The surface this nanobody covered on its target, an SMI1/KNR4 family protein from Flavobacteriaceae, spanned several strands, an adjoining helical stretch and nearby loops. It mixed aromatic and aliphatic side chains with a few charged ones.

Target sequence: MKYDLELSILNQVEDKTDKSNLRKKLSESDLNQLRLNHSGISEEYLTYLKEIGSGSFKESQFKVQDYLFDLSELGLEDIYELKDEIKFFGDNFAGDLAGFDFEKNPSEVIEFWHDDGTIYETGKSFKEYIGEKIGIE

Starting nanobody: QVQLVQSGGGLVQAGGSLRLSCAASVRLDDLLSVGWYRQAPGKQRELVADIIGEGFKIYADSGKGRFTISRDNAKNTVYLQMNRLKPEDTAVYYCHAKERPSRESEAWGQGTQVTVSS

The predicted pose of the binder on its target:
Amino acid sequence: MKYDLELSILNQVEDKTDKSNLRKKLSESDLNQLRLNHSGISEEYLTYLKEIGSGSFKESQFKVQDYLFDLSELGLEDIYELKDEIKFFGDNFAGDLAGFDFEKNPSEVIEFWHDDGTIYETGKSFKEYIGEKIGIE
Amino acid sequence: QVQLVQSGGGLVQAGGSLRLSCAASVRLDDLLSVGWYRQAPGKQRELVADIIGEGFKIYADSGKGRFTISRDNAKNTVYLQMNRLKPEDTAVYYCHAKERPSRESEAWGQGTQVTVSS
Repeated sequence: MKYDLELSILNQVEDKTDKSNLRKKLSESDLNQLRLNHSGISEEYLTYLKEIGSGSFKESQFKVQDYLFDLSELGLEDIYELKDEIKFFGDNFAGDLAGFDFEKNPSEVIEFWHDDGTIYETGKSFKEYIGEKIGIE
Repeated sequence: QVQLVQSGGGLVQAGGSLRLSCAASVRLDDLLSVGWYRQAPGKQRELVADIIGEGFKIYADSGKGRFTISRDNAKNTVYLQMNRLKPEDTAVYYCHAKERPSRESEAWGQGTQVTVSS
């Protein structure tokens, strides 16, 4: 598995009694639907969904969705003027969204910071990014 | 289908406070978003506050600085704390949730009346 180290860390550090750590692994059929819906989607993100699964980890420190969303699909376009090519896969407990910019580089994680509304280009692949959130240095 | 059951609301004098509650039939962790809308007589339904994911909070300008949205995952409940209420806040308040980014995943609470007297 590509995420063996990340799973090992989660198994070591997570509270086994906290149900927020329950995750749902996606089937290949589910992953193929995501590929059809989002041309150029990060394969590292899809492999994560298969091996670790969608949901929160480390007692709600971070949440990864099994779909991508933009704010216009939620009816929030009058509040935030983000282009439709920015799609989010998750969020942290501090209120920042994490996602991809499909126009610029869909393989790189970007963050949308709640406090100042900044799009921050992390320079990291999904695996690098999520590994740091899980605790890989 | 997600079920949303609201409580709270009522009559309060201007400057007062109210807390609205909305209990979901599913874990809040399973929702993309959960929040509050309101509709005054003769007006369109408008966003008040929303939570995306675990804690990305959004407030409409009308209640910014006075209203606070929060969630209690253990109780599958979202709250709207409304302080320094004005007569202009008089409306029916609706809990709203989406499981996924599609119209078919929308769920609405039954609505609760908030009336702010001068």

All structures and binding effects here were computed, and none was measured in a laboratory. Residues are numbered sequentially along each chain, without an antibody numbering scheme. Mutations were always in the binder, and the partners named for them belong to the target. Each step started from the best design so far, called the parent sequence.

The first step was G55Y+R100S. Gly55 in CDR2 grazed Asp91 and Gly95, while Arg100 in CDR3 formed a salt bridge with Asp66 and lay against Tyr67. With both applied, predicted binding fell sharply. No reliable complex emerged, perhaps because tyrosine crowded the loop, the salt bridge was gone, or both.

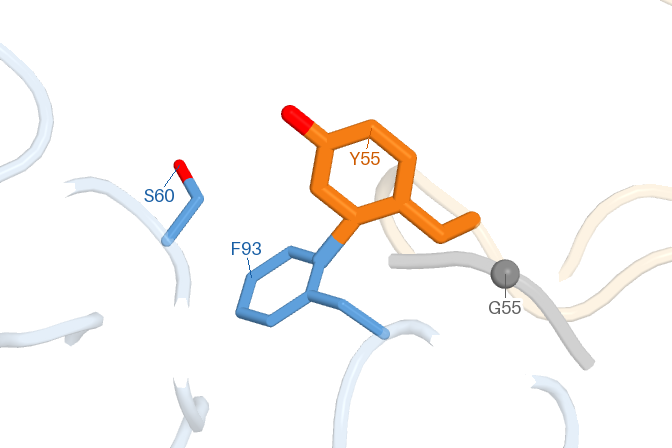
G55Y near the target's Ser60 and Phe93, with the old side chain gray, the new one orange and target residues blue. In every panel, a dashed line is a polar contact in that particular model; the text counts only contacts that most of the models share.

Next came I52L, at a CDR2 residue nestled against Phe69, Leu74 and Leu76. It was expected to lower affinity greatly, and the binder's placement became uncertain. Leucine is just as greasy as isoleucine but branches farther from the backbone, so shape probably mattered here.

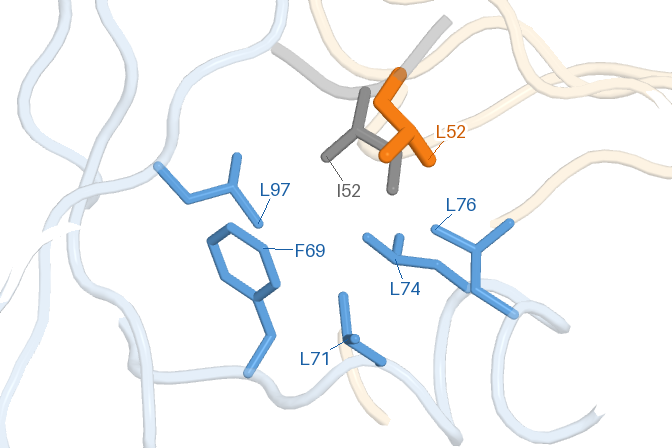
I52L with the target's Phe69, Leu71, Leu74, Leu76 and Leu97.

In F56L+R103P, the CDR2 residue Phe56 had touched Tyr80, Gly95, Leu97, Phe112 and His114, whereas Arg103 in CDR3 had no steady partner. The predicted effect was stronger binding, and the pair joined the parent sequence. Leu56 kept all those neighbors except Tyr80, Pro103 made no lasting contact, and the binder's Glu54 reached Phe93. Leucine may have fitted better, or proline may have stiffened CDR3.

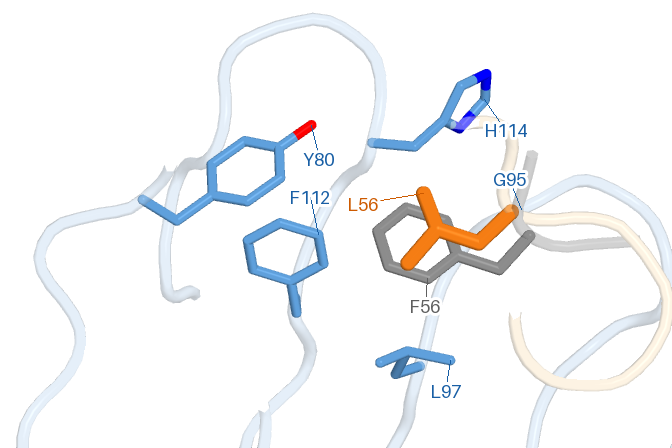
F56L with the target's Tyr80, Gly95, Leu97, Phe112 and His114.

S33W+I58V changed a CDR1 serine that brushed Leu74 and a CDR2 isoleucine resting on Leu76, Ile79 and Tyr80. Judged against the parent sequence, it gave much weaker predicted binding, with no trustworthy pose. Tryptophan may have been too bulky, or valine too short to reach the helical patch.

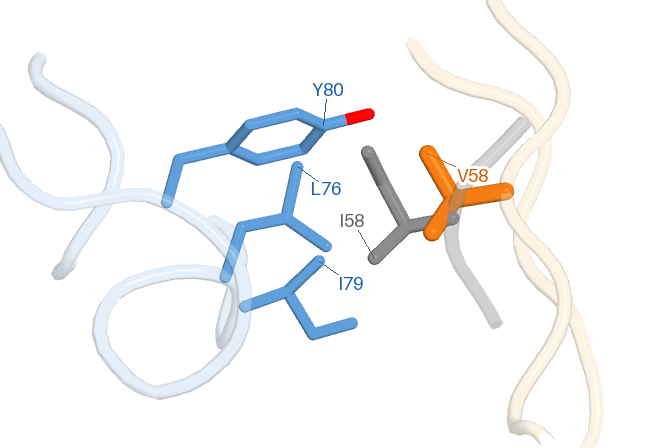
I58V with the target's Leu76, Ile79 and Tyr80.

The following step, S33V, altered only that serine at the edge of Leu74. Modelled affinity increased, and the mutation was kept. Val33 settled against Leu74, plausibly because a small nonpolar group suited it better than a hydroxyl. The binder's Lys98 gained a salt bridge to Glu73, although its Ile52 lost Leu76. Its Glu54 traded the Lys63 salt bridge and Phe93 for the target's Ser56 and Ser60.

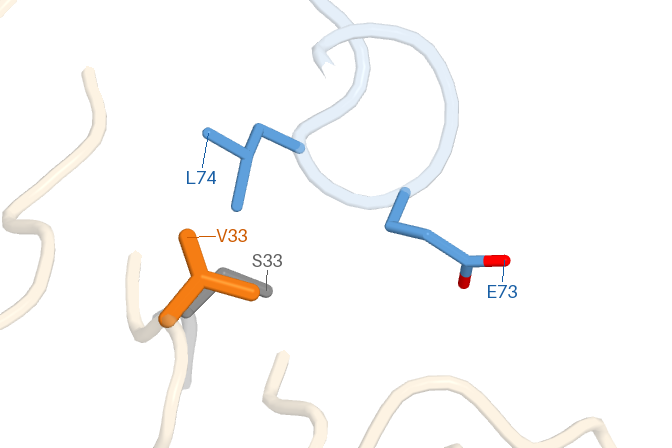
S33V beside the target's Glu73 and Leu74.

L32T+E54Y+L56T involved both CDR1 and CDR2. Leu32 had leaned on Tyr67, Phe69 and Leu74, and Leu56 on Gly95, Leu97 and His114. Glu54 had hydrogen-bonded to the target's Ser56 and Asp91 and touched Ser60 and Lys63. Together the mutations produced a large loss in computed binding. Thr32 hydrogen-bonded to Tyr67 but lost Leu74, Thr56 bonded to the Gly95 backbone but lost Leu97, and Tyr54 lost Asp91. The new polar contacts apparently could not repay what was given up.

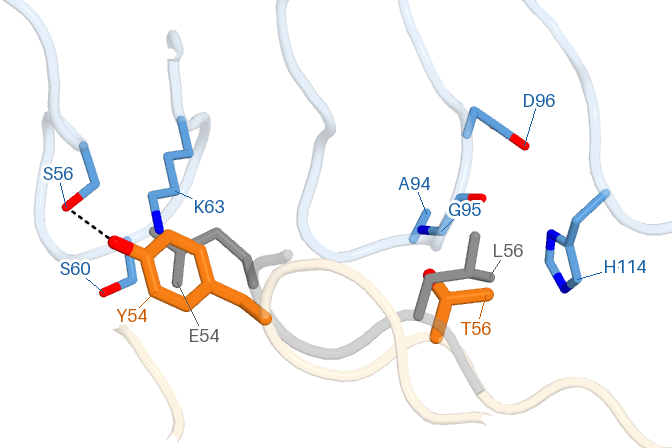
E54Y and L56T with target residues including Ser56, Ser60, Lys63, Gly95 and His114.

L32P+I52R+R100Q replaced the leucine over Tyr67 and Phe69, the isoleucine on Leu74 and the arginine paired with Asp66. Binding was predicted to be greatly reduced, and no dependable arrangement was found. Proline could have distorted CDR1, arginine brought charge to an oily patch, and glutamine could not form the salt bridge.

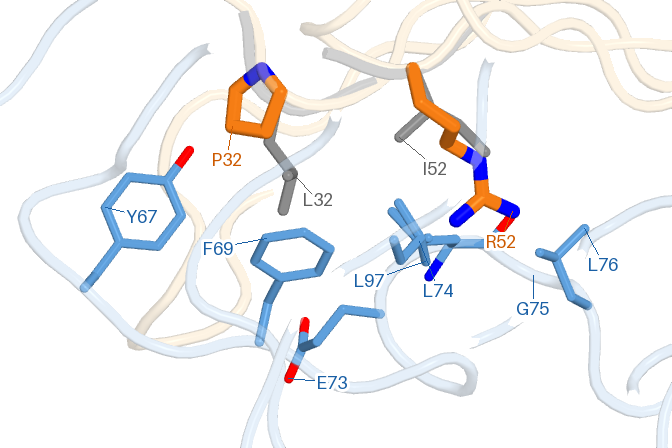
L32P and I52R, overlaid on the parent's pose, with target residues including Tyr67, Phe69 and Leu74.

V33I+E54Q+R100Y enlarged the valine on Leu74, neutralized the glutamate beside Lys63 and Asp91, and swapped out Asp66's partner. This set was expected to cut affinity steeply. The docking was too uncertain to interpret, though removing charges that complemented the target may have contributed.

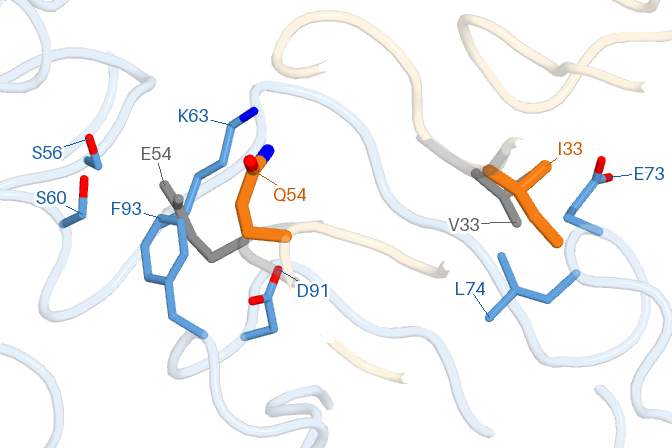
E54Q and V33I with target residues including Lys63, Asp91 and Leu74.

In L56N+K98R+S102K, Leu56 had contacted Gly95, Leu97 and His114. In CDR3, Lys98 had formed a salt bridge with Glu73, which Ser102 only skimmed. The expected effect was weaker binding. Asn56 hydrogen-bonded to Asp91 and the backbones of Asn92 and Gly95, but left Leu97 and His114. Arg98 held Glu73 through a backbone hydrogen bond without the salt bridge, and Lys102 found no stable partner. Extra hydrogen bonds again seemed a poor trade for nonpolar contact.

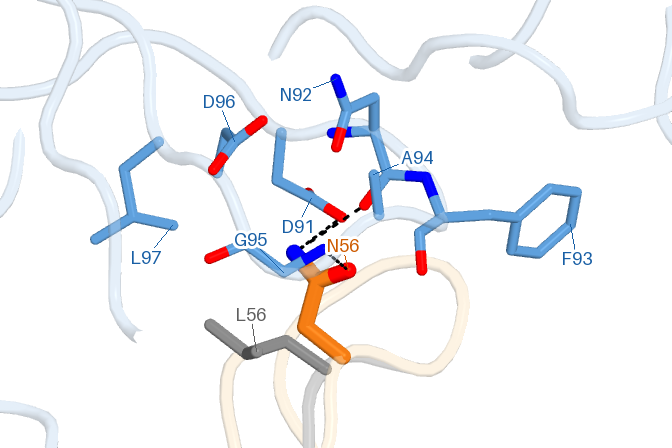
L56N with target residues including Asp91, Asn92, Gly95 and Leu97.

E54G+E99G+P101G stripped Glu54 from beside Lys63 and Asp91, Glu99 from the fringe of Tyr67, and Pro101 from its seat on Tyr67, Phe69 and Glu73. Relative to the parent sequence, modelled binding was severely diminished, with no well-defined complex. The glycines probably both removed contact surface and loosened the loops.

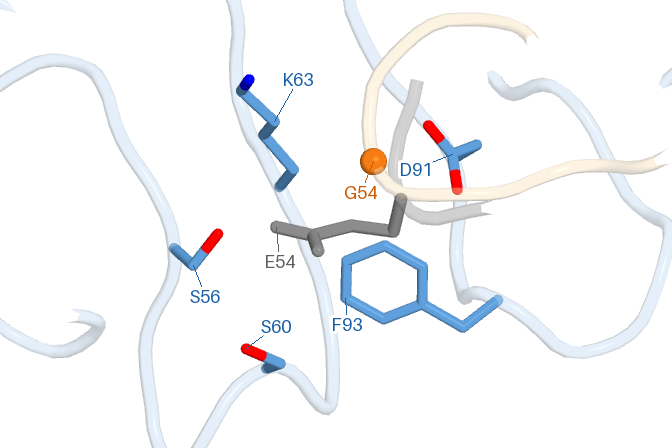
E54G with the target's Ser56, Ser60, Lys63, Asp91 and Phe93.

Then came D50E+L56F+R100T. Asp50 in CDR2 lightly touched Leu74 and Leu76, Leu56 sat by Leu97 and His114, and Arg100 paired with Asp66. Predicted affinity decreased substantially. Glu50 pressed against Leu76 and Phe56 added Phe112, but Thr100 had no steady contact, and the binder's Lys98 lost its salt bridge. The missing charge pairs or an acid against leucine could explain the drop.

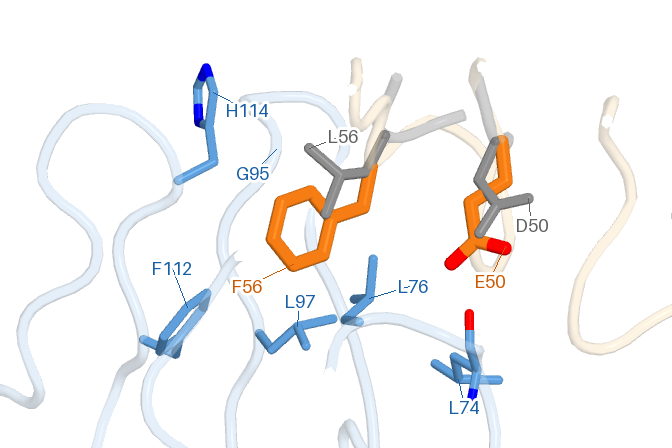
L56F and D50E with the target's Leu74, Leu76, Gly95, Leu97, Phe112 and His114.

I52L+K98H changed the isoleucine touching Leu74 and the lysine paired with Glu73. It produced a heavy loss in predicted binding and left the pose unresolved. I52L had done likewise alone, so this said little about histidine.

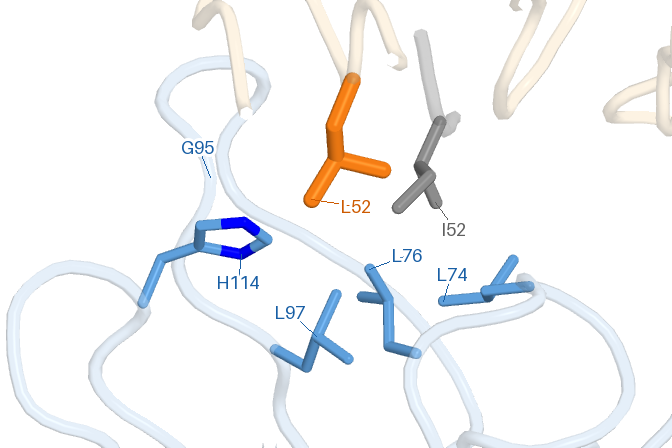
I52L with the target's Leu74, Leu76, Gly95, Leu97 and His114.

I58L came next, at a residue then resting on Leu76 and Tyr80. With it applied, computed binding was reduced. Leu58 kept Leu76 but exchanged Tyr80 for His114, while the binder's Leu47 also met Leu76. Isoleucine's shape seemed better suited to reaching Tyr80.

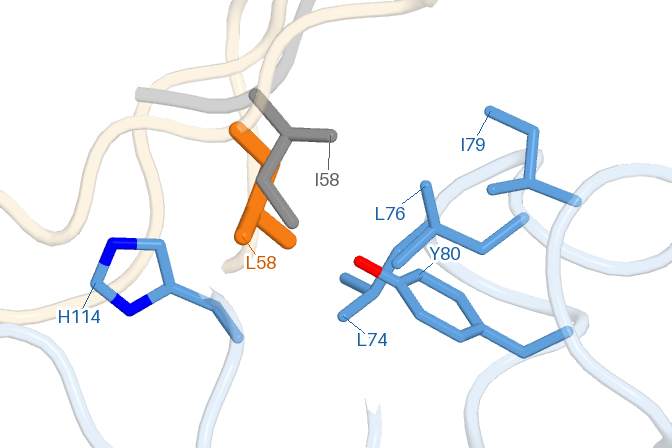
I58L with the target's Leu74, Leu76, Ile79, Tyr80 and His114.

In D29E+D50T+G53W, Asp29 in CDR1 had a backbone hydrogen bond with Lys63. In CDR2, Asp50 skirted Leu74 and Leu76, and Gly53 just reached Asp91. The trio was expected to raise affinity and was carried forward. Glu29 retained the bond, and Thr50 only grazed Leu76. Trp53 spread across Gln65, Tyr67, Phe69, Phe88, Phe89, Gly90, Asp91 and Leu97, and hydrogen-bonded to Tyr67. Elsewhere, the binder's Glu54 returned to Phe93 and its Lys63 salt bridge, while its Lys98 lost the one to Glu73. Filling an aromatic hollow with tryptophan is the most plausible source of the gain, although no variant isolated it.

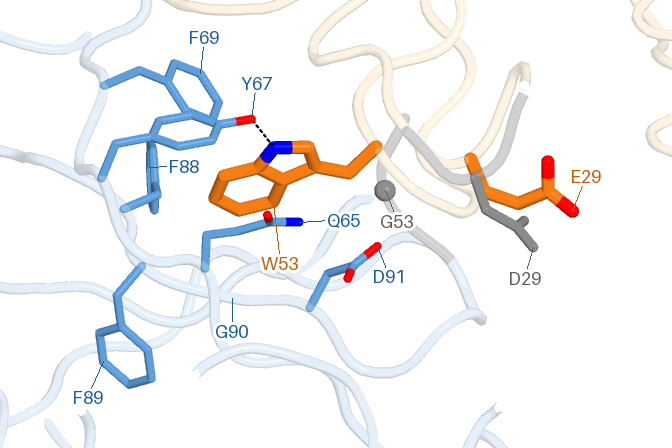
G53W and D29E with target residues including Gln65, Tyr67, Phe69, Phe88 and Asp91.

I52K+P101Y replaced the isoleucine against Phe69 and Leu74 and the proline against Tyr67, Phe69 and Glu73. The predicted effect was far weaker binding, and no credible pose remained. Either a buried charge or an oversized ring could have disrupted the fit around Phe69.

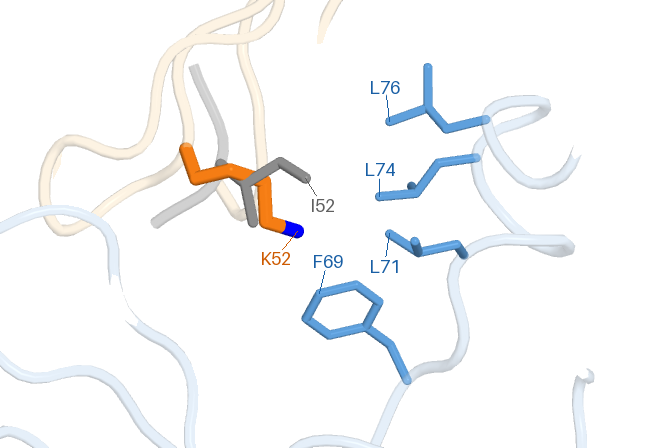
I52K, overlaid on the parent's pose, with the target's Phe69, Leu71, Leu74 and Leu76.

P101D changed that same proline on Tyr67, Phe69 and Glu73 by itself. Against the parent sequence, it gave greatly diminished predicted binding, with no settled position for the binder. Proline's compact, rigid ring probably suited the aromatic surface, and aspartate may also have been repelled by Glu73.

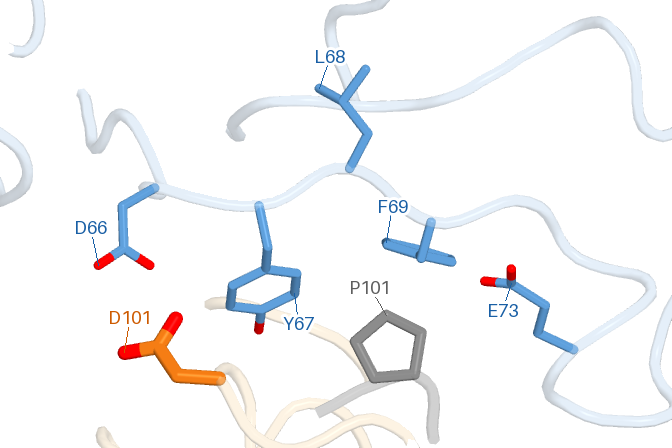
P101D, overlaid on the parent's pose, with the target's Asp66, Tyr67, Leu68, Phe69 and Glu73.

The best design overall carried D29E+S33V+D50T+G53W+F56L+R103P. It was predicted to bind far better than the starting nanobody, through a confidently modelled interface.

Final sequence: QVQLVQSGGGLVQAGGSLRLSCAASVRLEDLLVVGWYRQAPGKQRELVATIIWEGLKIYADSGKGRFTISRDNAKNTVYLQMNRLKPEDTAVYYCHAKERPSPESEAWGQGTQVTVSS

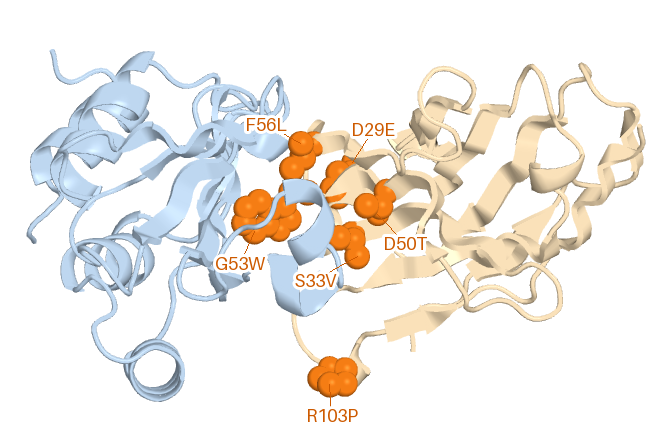
The final complex, with the target pale blue, the binder pale orange and side chains that differ from the start as orange spheres.

For this target, the predictions favored closely fitted nonpolar contacts around Tyr67, Phe69 and Leu74, supplied by the binder's Leu32, Val33, Ile52 and Pro101, along with Ile58 against Tyr80. Single mutations supported valine at 33, isoleucine at 52 and 58, and proline at 101. Combined mutations pointed less firmly to tryptophan at 53 for the aromatic hollow and leucine at 56 beside Leu97. The best design also kept Glu54 opposite the target's Lys63, Arg100 opposite Asp66 and Lys98 near Glu73, though none was tested alone. The predictions argued against polar or charged replacements at 32, 52, 56 and 101, against giving up those charged partners, and against assuming that leucine can stand in for isoleucine.